# Side-chain preferences at a nanobody interface with a bacterial peptidase-domain protein

## The starting complex

The starting design was a 117-residue nanobody that lay across several strands of its target, a bacterial peptidase S24/S26A/S26B/S26C domain-containing protein. All structures and outcomes described here were computed, and none was measured in a laboratory. Numbering runs sequentially along each chain and follows no antibody scheme.

Target sequence: MARSGENFALRVKGESMRDDGILPGDIVIVHKQSTARNGQTVLALVNQEATIKKYYRKAARIELHPANTEMKPIIVTPKDDFQIQGIVIGLIRHCE

Starting nanobody: QVQLVESGGGLVQPGGSLRLSCAASRSISSLLLVGWYRQAPGKERESVASHNLLGDTYYADSVKGRFTISRDNAKNTVYLQMNSLKPEDTAVYYCTTIRLFDGDRSWGQGTQVTVSS

A model of the two together, with the target as the first chain:
């Protein structure tokens, strides 16, 4: 479900989305956009550091949840700089 | 390898201006982030200004309205225009990038900015 407009690929380095089946070395396809809906996996900058996490907007805060039970969510407070760079829309895995 | 070389630092009086430059060895149009950090003696390195993939800018509260980040893609160069400089702006300023494809962060060697009367 590729949208019209700019998409880009990036290689996954960490394990935070492991339980959603996104593994280190996978290539994710990201659609450029600055907003997200709850439950979408975002590429974001939090205080100028890149992360891929599930996005949830709560009443007073944004939470970025790993899909990994051994990791903790990032809680975005008003003191933090938070910039969504895009939404993960696809996955490519080389199986050799 | 991405190489980043800063220039334009120096000694300036309070209220003065400086323009820092950062020359990149690769195109800066395909970066997730390009920007400036600074580190004063005895303090942690802190983010000053950045330009993200979508074209949005970030400025630390302490520099908003005084500093402007810009870039020249044809020259692969990022600039930091620093106006109304204060002694508190004294620091080593580092250029940094995050490469889009793999998220690798690179740092320049730093350039000293000293604001004193």
């Amino acid at each position: 479900m590729a949208r019209s407009g700019e998409n880009f690929a990036l290689r996954v380095k960490g394990e935070s989305m492991r339980d959603d089946g996104i593994l280190p070395g996978d290539i994710v396809i990201v659609h450029k956009q600055s907003t997200a809906r709850n439950g979408q996996t975002v590429l974001a900058l939090v205080n100028q550091e890149a992360t891929i996490k599930k996005y949830y907007r709560k009443a007073a805060r944004i939470e970025l949840h790993p899909a990994n039970t051994e990791m903790k969510p990032i809680i975005v407070t008003p003191k933090d700089d938070f910039q969504i760079q895009g939404i993960v829309i696809g996955l490519i895995r080389h199986c050799e | 390898q991405v190489q980043l070389v800063e220039s334009g630092g120096g000694l300036v009086q309070p209220g003065g201006s400086l323009r820092l430059s950062c020359a990149a060895s690769r195109s800066i149009s395909s970066l997730l982030l390009v920007g400036w950090y600074r580190q004063a003696p005895g303090k942690e390195r802190e983010s000053v200004a950045s330009h993200n993939l979508l074209g949005d800018t970030y400025y630390a509260d302490s520099v908003k309205g005084r500093f402007t980040i810009s870039r020249d893609n044809a020259k692969n160069t990022v600039y930091l225009q620093m106006n109304s400089l204060k002694p508190e702006d004294t620091a080593v300023y580092y250029c940094t990038t995050i490469r889009l494809f793999d998220g690798d962060r690179s740092w320049g060697q730093g350039t000293q900015v000293t604001v004193s009367s």

In CDR1, Leu32 and Leu33 covered the surface around target Leu43, Leu45 and Gln48. CDR2 met target Lys32, Asp81, Gln83 and Gln85. In CDR3, Leu100 rested on target Phe8, Phe101 paired its backbone with that of target Arg11, and Asp104 and Arg105 formed salt bridges with target Lys13 and Glu49, respectively.

## The CDR2 and CDR3 contact surfaces

The nanobody mutant Phe101Tyr, in CDR3, was predicted to be neutral. Tyrosine kept the backbone pairing and added a hydrogen bond to target Arg11, but stopped packing against target Ala9 and Leu10. The gain and loss may have cancelled, and phenylalanine was retained.

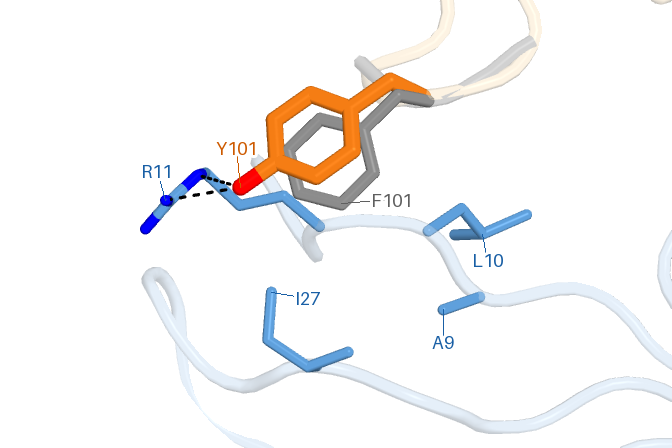
Phe101Tyr beside target Ala9, Leu10, Arg11 and Ile27, with the old side chain gray, the new one orange and target residues blue. Here and below, any dashes link polar atoms that lie close in one sampled model; the description keeps to bonds found in a majority of the models.

Tyr58Arg, in CDR2, was predicted to be beneficial. Tyrosine had lain against target Gln48 and Asp81, whereas arginine packed against target Asp81 and Gln83 and formed a salt bridge with the aspartate. Charge pairing probably explained the gain. The change entered the parent sequence, the best design so far and the basis of the next mutant.

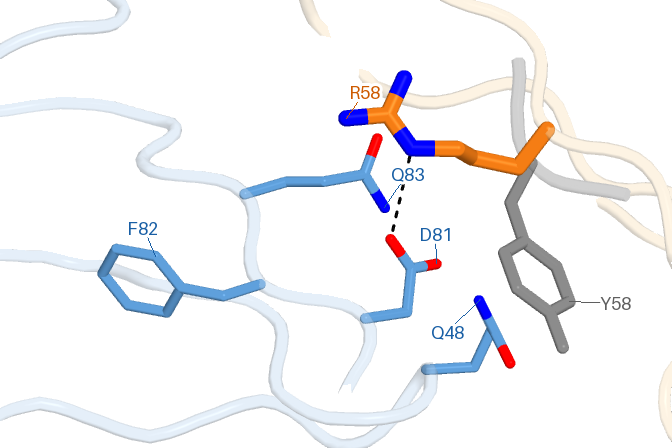
Tyr58Arg with target Gln48, Asp81, Phe82 and Gln83.

Combining Leu53Thr, Leu54Asn and Arg58Tyr in CDR2 with Gly103Asp in CDR3 was predicted to be strongly deleterious. The mutant could not be placed reliably on the target, so its contacts were unknown. It gave up the salt bridge to target Asp81 and two leucines that had together covered target Phe8, Lys32, Ser34 and Gln85, but no single change could be blamed.

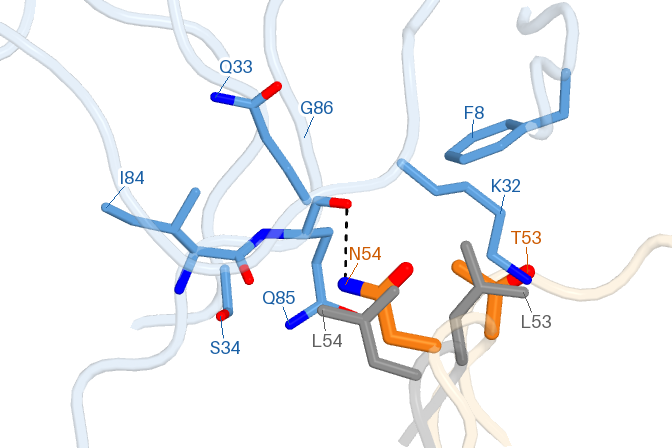
Leu54Asn and Leu53Thr near target Phe8, Lys32, Ser34 and Gln85.

The prediction for Leu53Val, in CDR2, was beneficial, and valine was carried forward. It still touched target Phe8 but lost leucine's contact with target Lys32 and the backbone hydrogen bond to target Gln85. Nanobody Leu32 meanwhile exchanged target Leu45 for Phe8 and Leu10, while nanobody Leu33 regained target Leu45. The shorter side chain may have let neighbouring hydrophobic groups settle better.

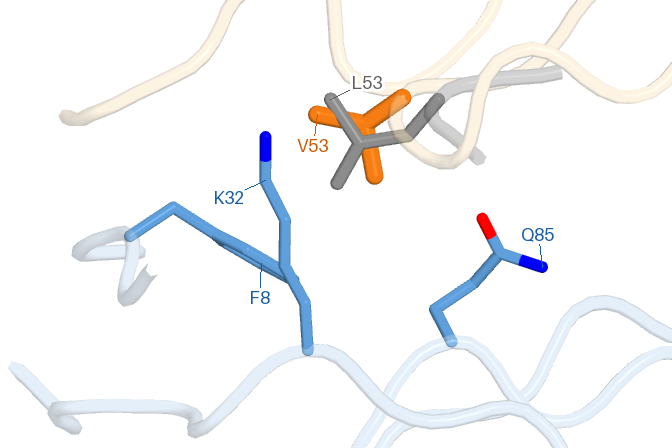
Leu53Val with target Phe8, Lys32 and Gln85.

A mutant carrying Asp56Ser in CDR2 and Leu100Thr, Asp104Gly and Arg105Tyr in CDR3 was predicted to be highly deleterious. Positions 56 and 100 kept similar contacts, but the salt bridges to target Lys13 and Glu49 disappeared, and Tyr105 hydrogen-bonded to the backbone of target Ala50. The lost charge pairs were a plausible cause, although the changes were not separated.

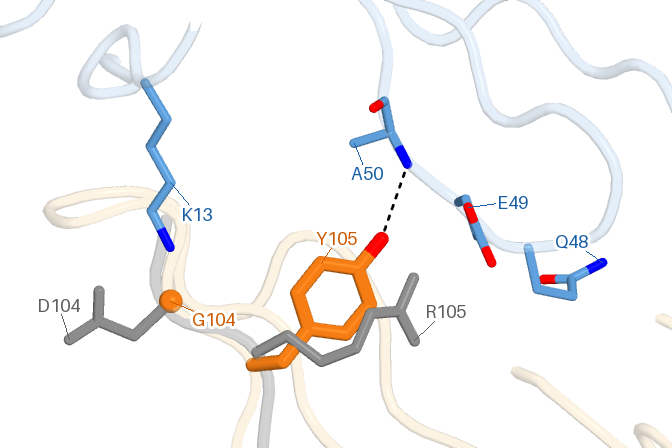
Arg105Tyr and Asp104Gly with target Lys13, Gln48, Glu49 and Ala50.

Phe101Lys, in CDR3, was predicted to be strongly deleterious. Lysine preserved the backbone pairing with target Arg11 but lost the backbone bond to target Ala9 and the packing against target Ile27. Since tyrosine had been tolerated, the site appeared to favor an aromatic ring, and a positive charge beside target Arg11 may have added a penalty.

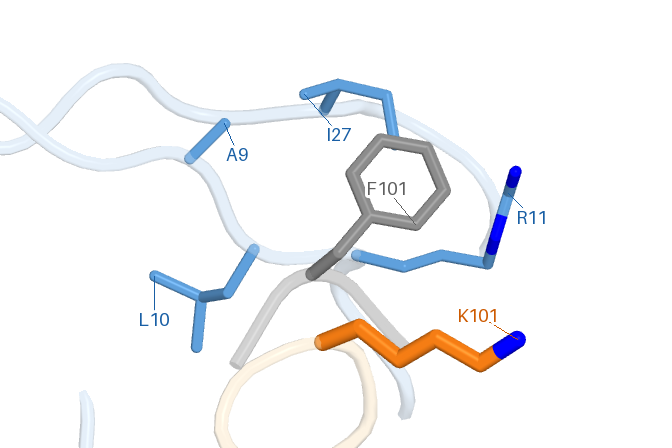
Phe101Lys with target Ala9, Leu10, Arg11 and Ile27.

At the adjacent position, Asp102Thr was predicted to be neutral and was not adopted. Both residues hydrogen-bonded to target Lys13 through their backbone, an interaction that needs no particular side chain.

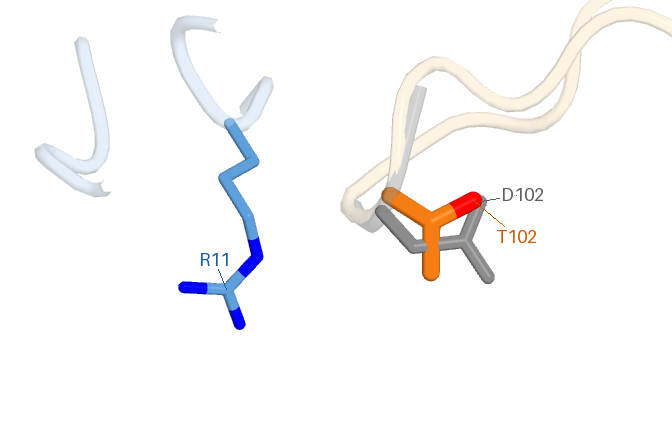
Asp102Thr near target Arg11.

In CDR2, Leu54Tyr was predicted to be deleterious. Leucine had packed against target Lys32, Ser34 and Gln85. Tyrosine exchanged the serine contact for target Gln33 and hydrogen-bonded to the target backbone at Gln33 and Gln85, while nanobody Leu33 lost target Leu45. The new bonds apparently did not compensate for accommodating a larger ring.

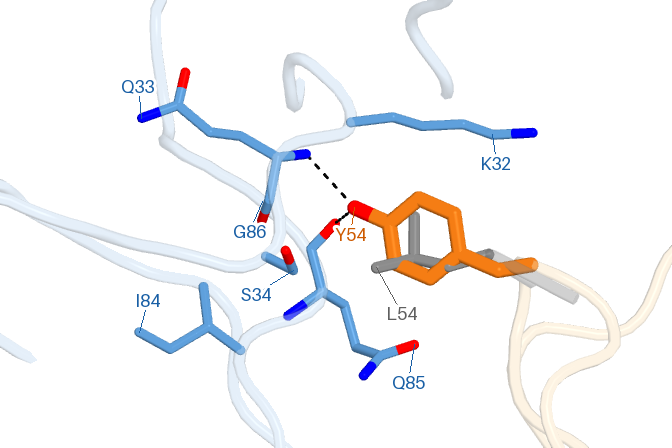
Leu54Tyr with target Lys32, Gln33, Ser34 and Gln85.

The CDR3 change Asp102Ser gave a neutral prediction, leaving the parent sequence unaltered. The backbone bond to target Lys13 again persisted, suggesting that the carboxylate contributed little.

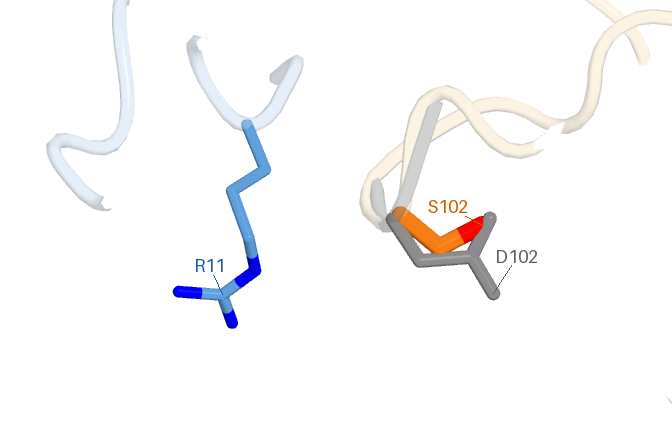
Asp102Ser near target Arg11.

Together, Asp56Val in CDR2 and Arg99Asp, Asp102Thr and Gly103Leu in CDR3 were predicted to be beneficial, and all four entered the parent sequence. Where glycine had only grazed the target, Leu103 packed against target Leu10, Leu43 and Ala50. Val56 remained marginal, Asp99 made no lasting contact, and Thr102 only brushed target Lys13. Framework Tyr37 and Ser47 gained hydrogen bonds to target Gln48, and nanobody Leu32 replaced Leu33 on target Leu45. Covering a hydrophobic patch with Leu103 was the likeliest explanation, but that change was never tested alone.

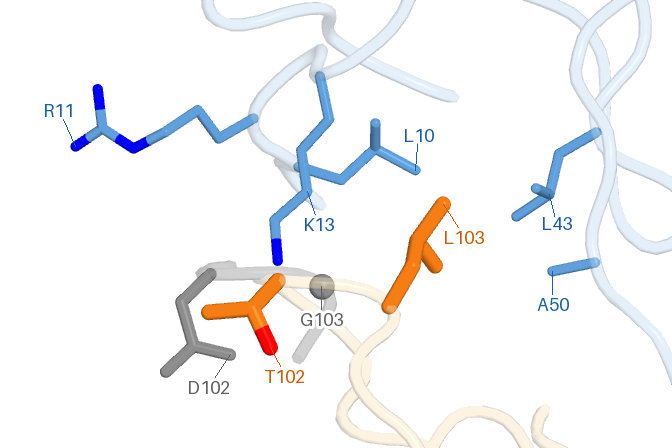
Gly103Leu and Asp102Thr with target Leu10, Arg11, Lys13, Leu43 and Ala50.

Gly55Asp, in CDR2, was predicted to be neutral and was set aside. Neither residue engaged the target consistently, so the added charge had no evident partner.

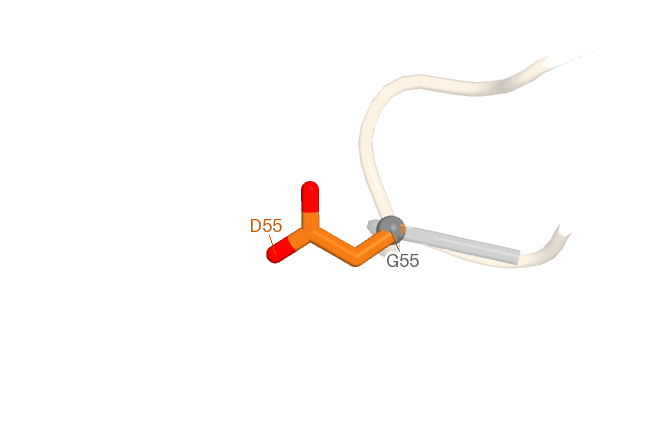
Gly55Asp, with no target residue close enough to draw.

For Arg105Ser, in CDR3, the predicted effect was deleterious. Arginine had formed a salt bridge with target Glu49 and a hydrogen bond to the backbone of target Gln48, and the short serine made neither. The bonds from framework Tyr37 and Ser47 to target Gln48 also vanished, suggesting that arginine supported a wider polar network.

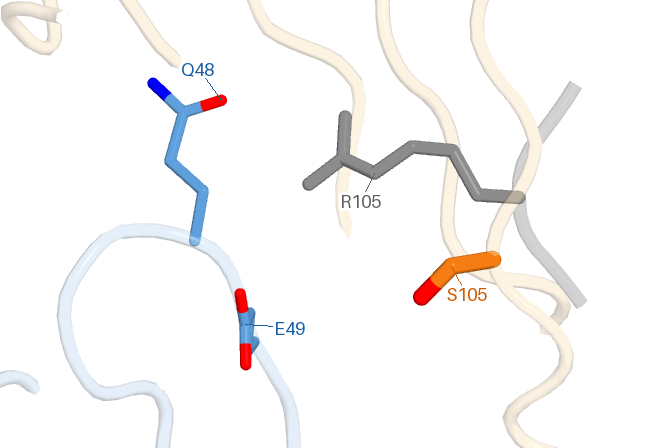
Arg105Ser with target Gln48 and Glu49.

## CDR1 and the neighbouring loops

Ile28Leu, in CDR1, was predicted to be neutral and was not retained. Neither isomer made a persistent target contact. Losses elsewhere, including the bond from framework Tyr37 to target Gln48, carried no apparent cost.

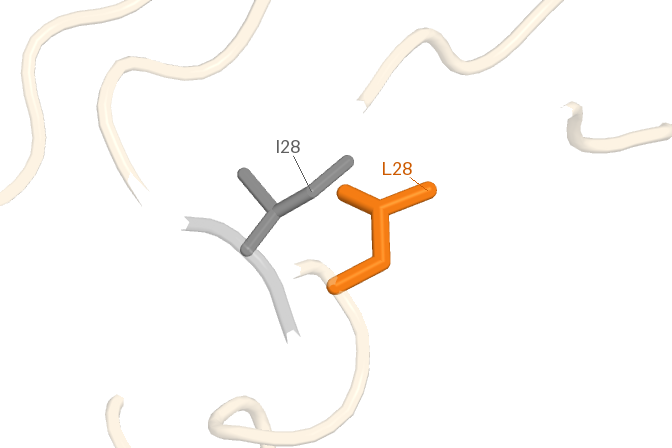
Ile28Leu, with no target residue within drawing range.

The CDR1 mutant Leu33Met was predicted to be deleterious. Leucine had rested against target Gln48, whereas the longer, more flexible methionine lay on target Leu45. Framework Tyr37 and Ser47 both lost their hydrogen bonds to that glutamine, so disturbance of its surroundings may have been responsible.

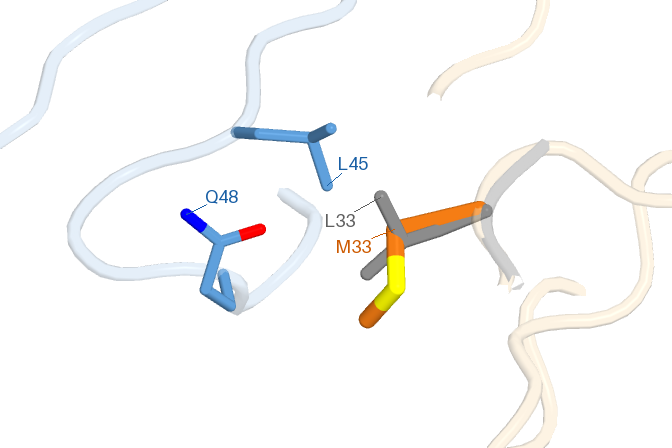
Leu33Met with target Leu45 and Gln48.

One residue along, Val34Thr had a neutral predicted effect, and valine stayed. These similarly shaped residues both lacked stable target contacts, and loss of the bond from nanobody Ser50 to target Gln48 seemed tolerable.

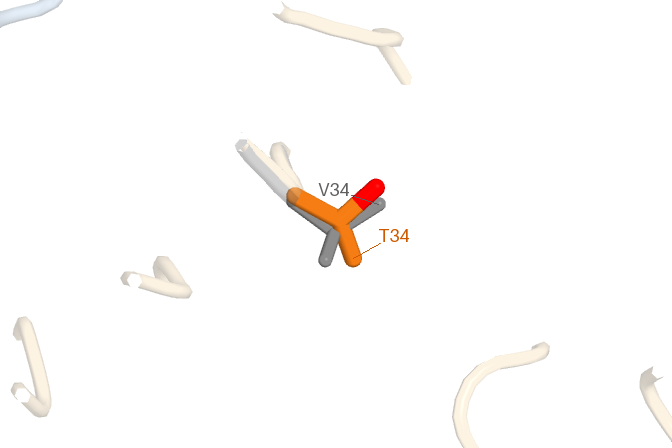
Val34Thr, with no target residue near enough to show.

Across the three loops, the combination of Leu33Arg, Val53Leu, Leu100Arg and Phe101Val was predicted to be severely deleterious. Arg33 hydrogen-bonded to target Gln48, and Leu53 touched target Phe8 and Lys32 where valine had met Gln85. Arg100 gained a salt bridge with target Glu6 but approached the like charge of target Lys32. Val101 kept the backbone pairing while losing all the ring's packing. That loss, charge repulsion and reversal of the earlier gain at position 53 could each have contributed.

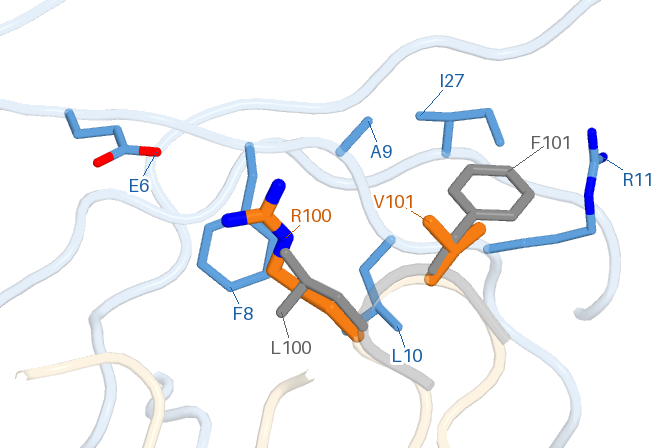
Phe101Val and Leu100Arg with target Glu6, Phe8, Ala9, Leu10, Arg11 and Ile27.

Leu31Phe, in CDR1, was predicted to be neutral and was not kept. Neither side chain settled against the target. Some contacts elsewhere lapsed, including that of nanobody Leu32 with target Leu45, without evident penalty.

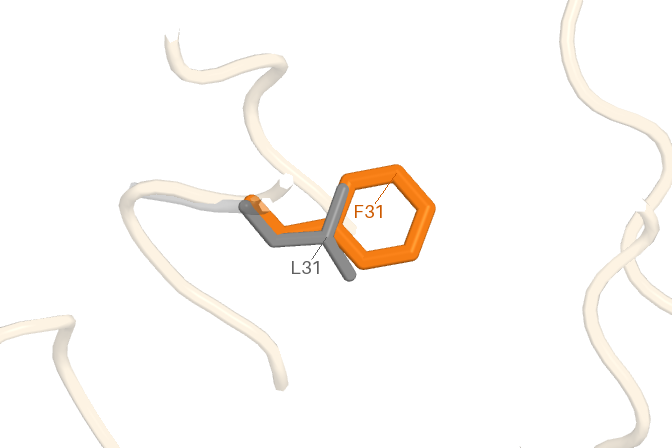
Leu31Phe, with no target residue close enough to appear.

## The interface as a whole

The best design carried Leu53Val, Asp56Val, Tyr58Arg, Arg99Asp, Asp102Thr and Gly103Leu. Together these changes were predicted to be strongly beneficial relative to the start, and the interface was modelled with confidence.

Final nanobody: QVQLVESGGGLVQPGGSLRLSCAASRSISSLLLVGWYRQAPGKERESVASHNVLGVTRYADSVKGRFTISRDNAKNTVYLQMNSLKPEDTAVYYCTTIDLFTLDRSWGQGTQVTVSS

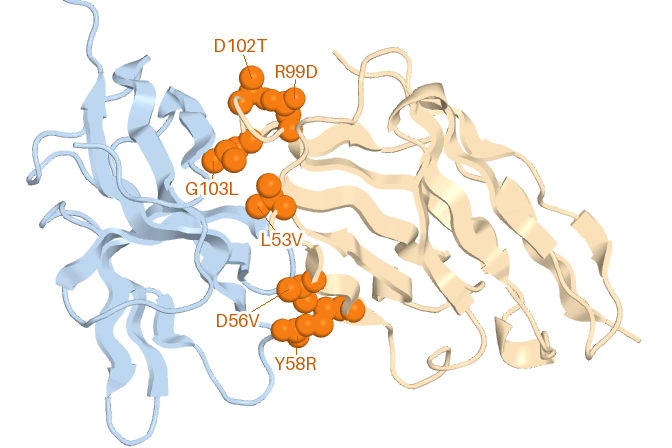
The final complex, with the target pale blue, the nanobody pale orange and side chains that differ from the start as orange spheres.

The predictions favored hydrophobic packing flanked by complementary charges. In CDR3, this meant an aromatic residue at 101 beside target Arg11 and Ile27, and arginine at 105 opposite target Glu49. Leucines at 100 and 103 and aspartate at 104, facing target Lys13, were supported only by combined changes. In CDR2, the preferred residues were a compact valine at 53, leucine at 54, and arginine at 58 opposite target Asp81. Leu33 and framework Tyr37 and Ser47 surrounded target Gln48, while Leu32, which was never varied, covered target Leu43 and Leu45.

Nanobody positions 28, 31, 34, 55 and 102 tolerated the changes tried. The predictions argued against removing the ring at 101, breaking the salt bridges, or placing tyrosine at 54 or methionine at 33, and an extra hydrogen bond was not in itself a sign of a better design.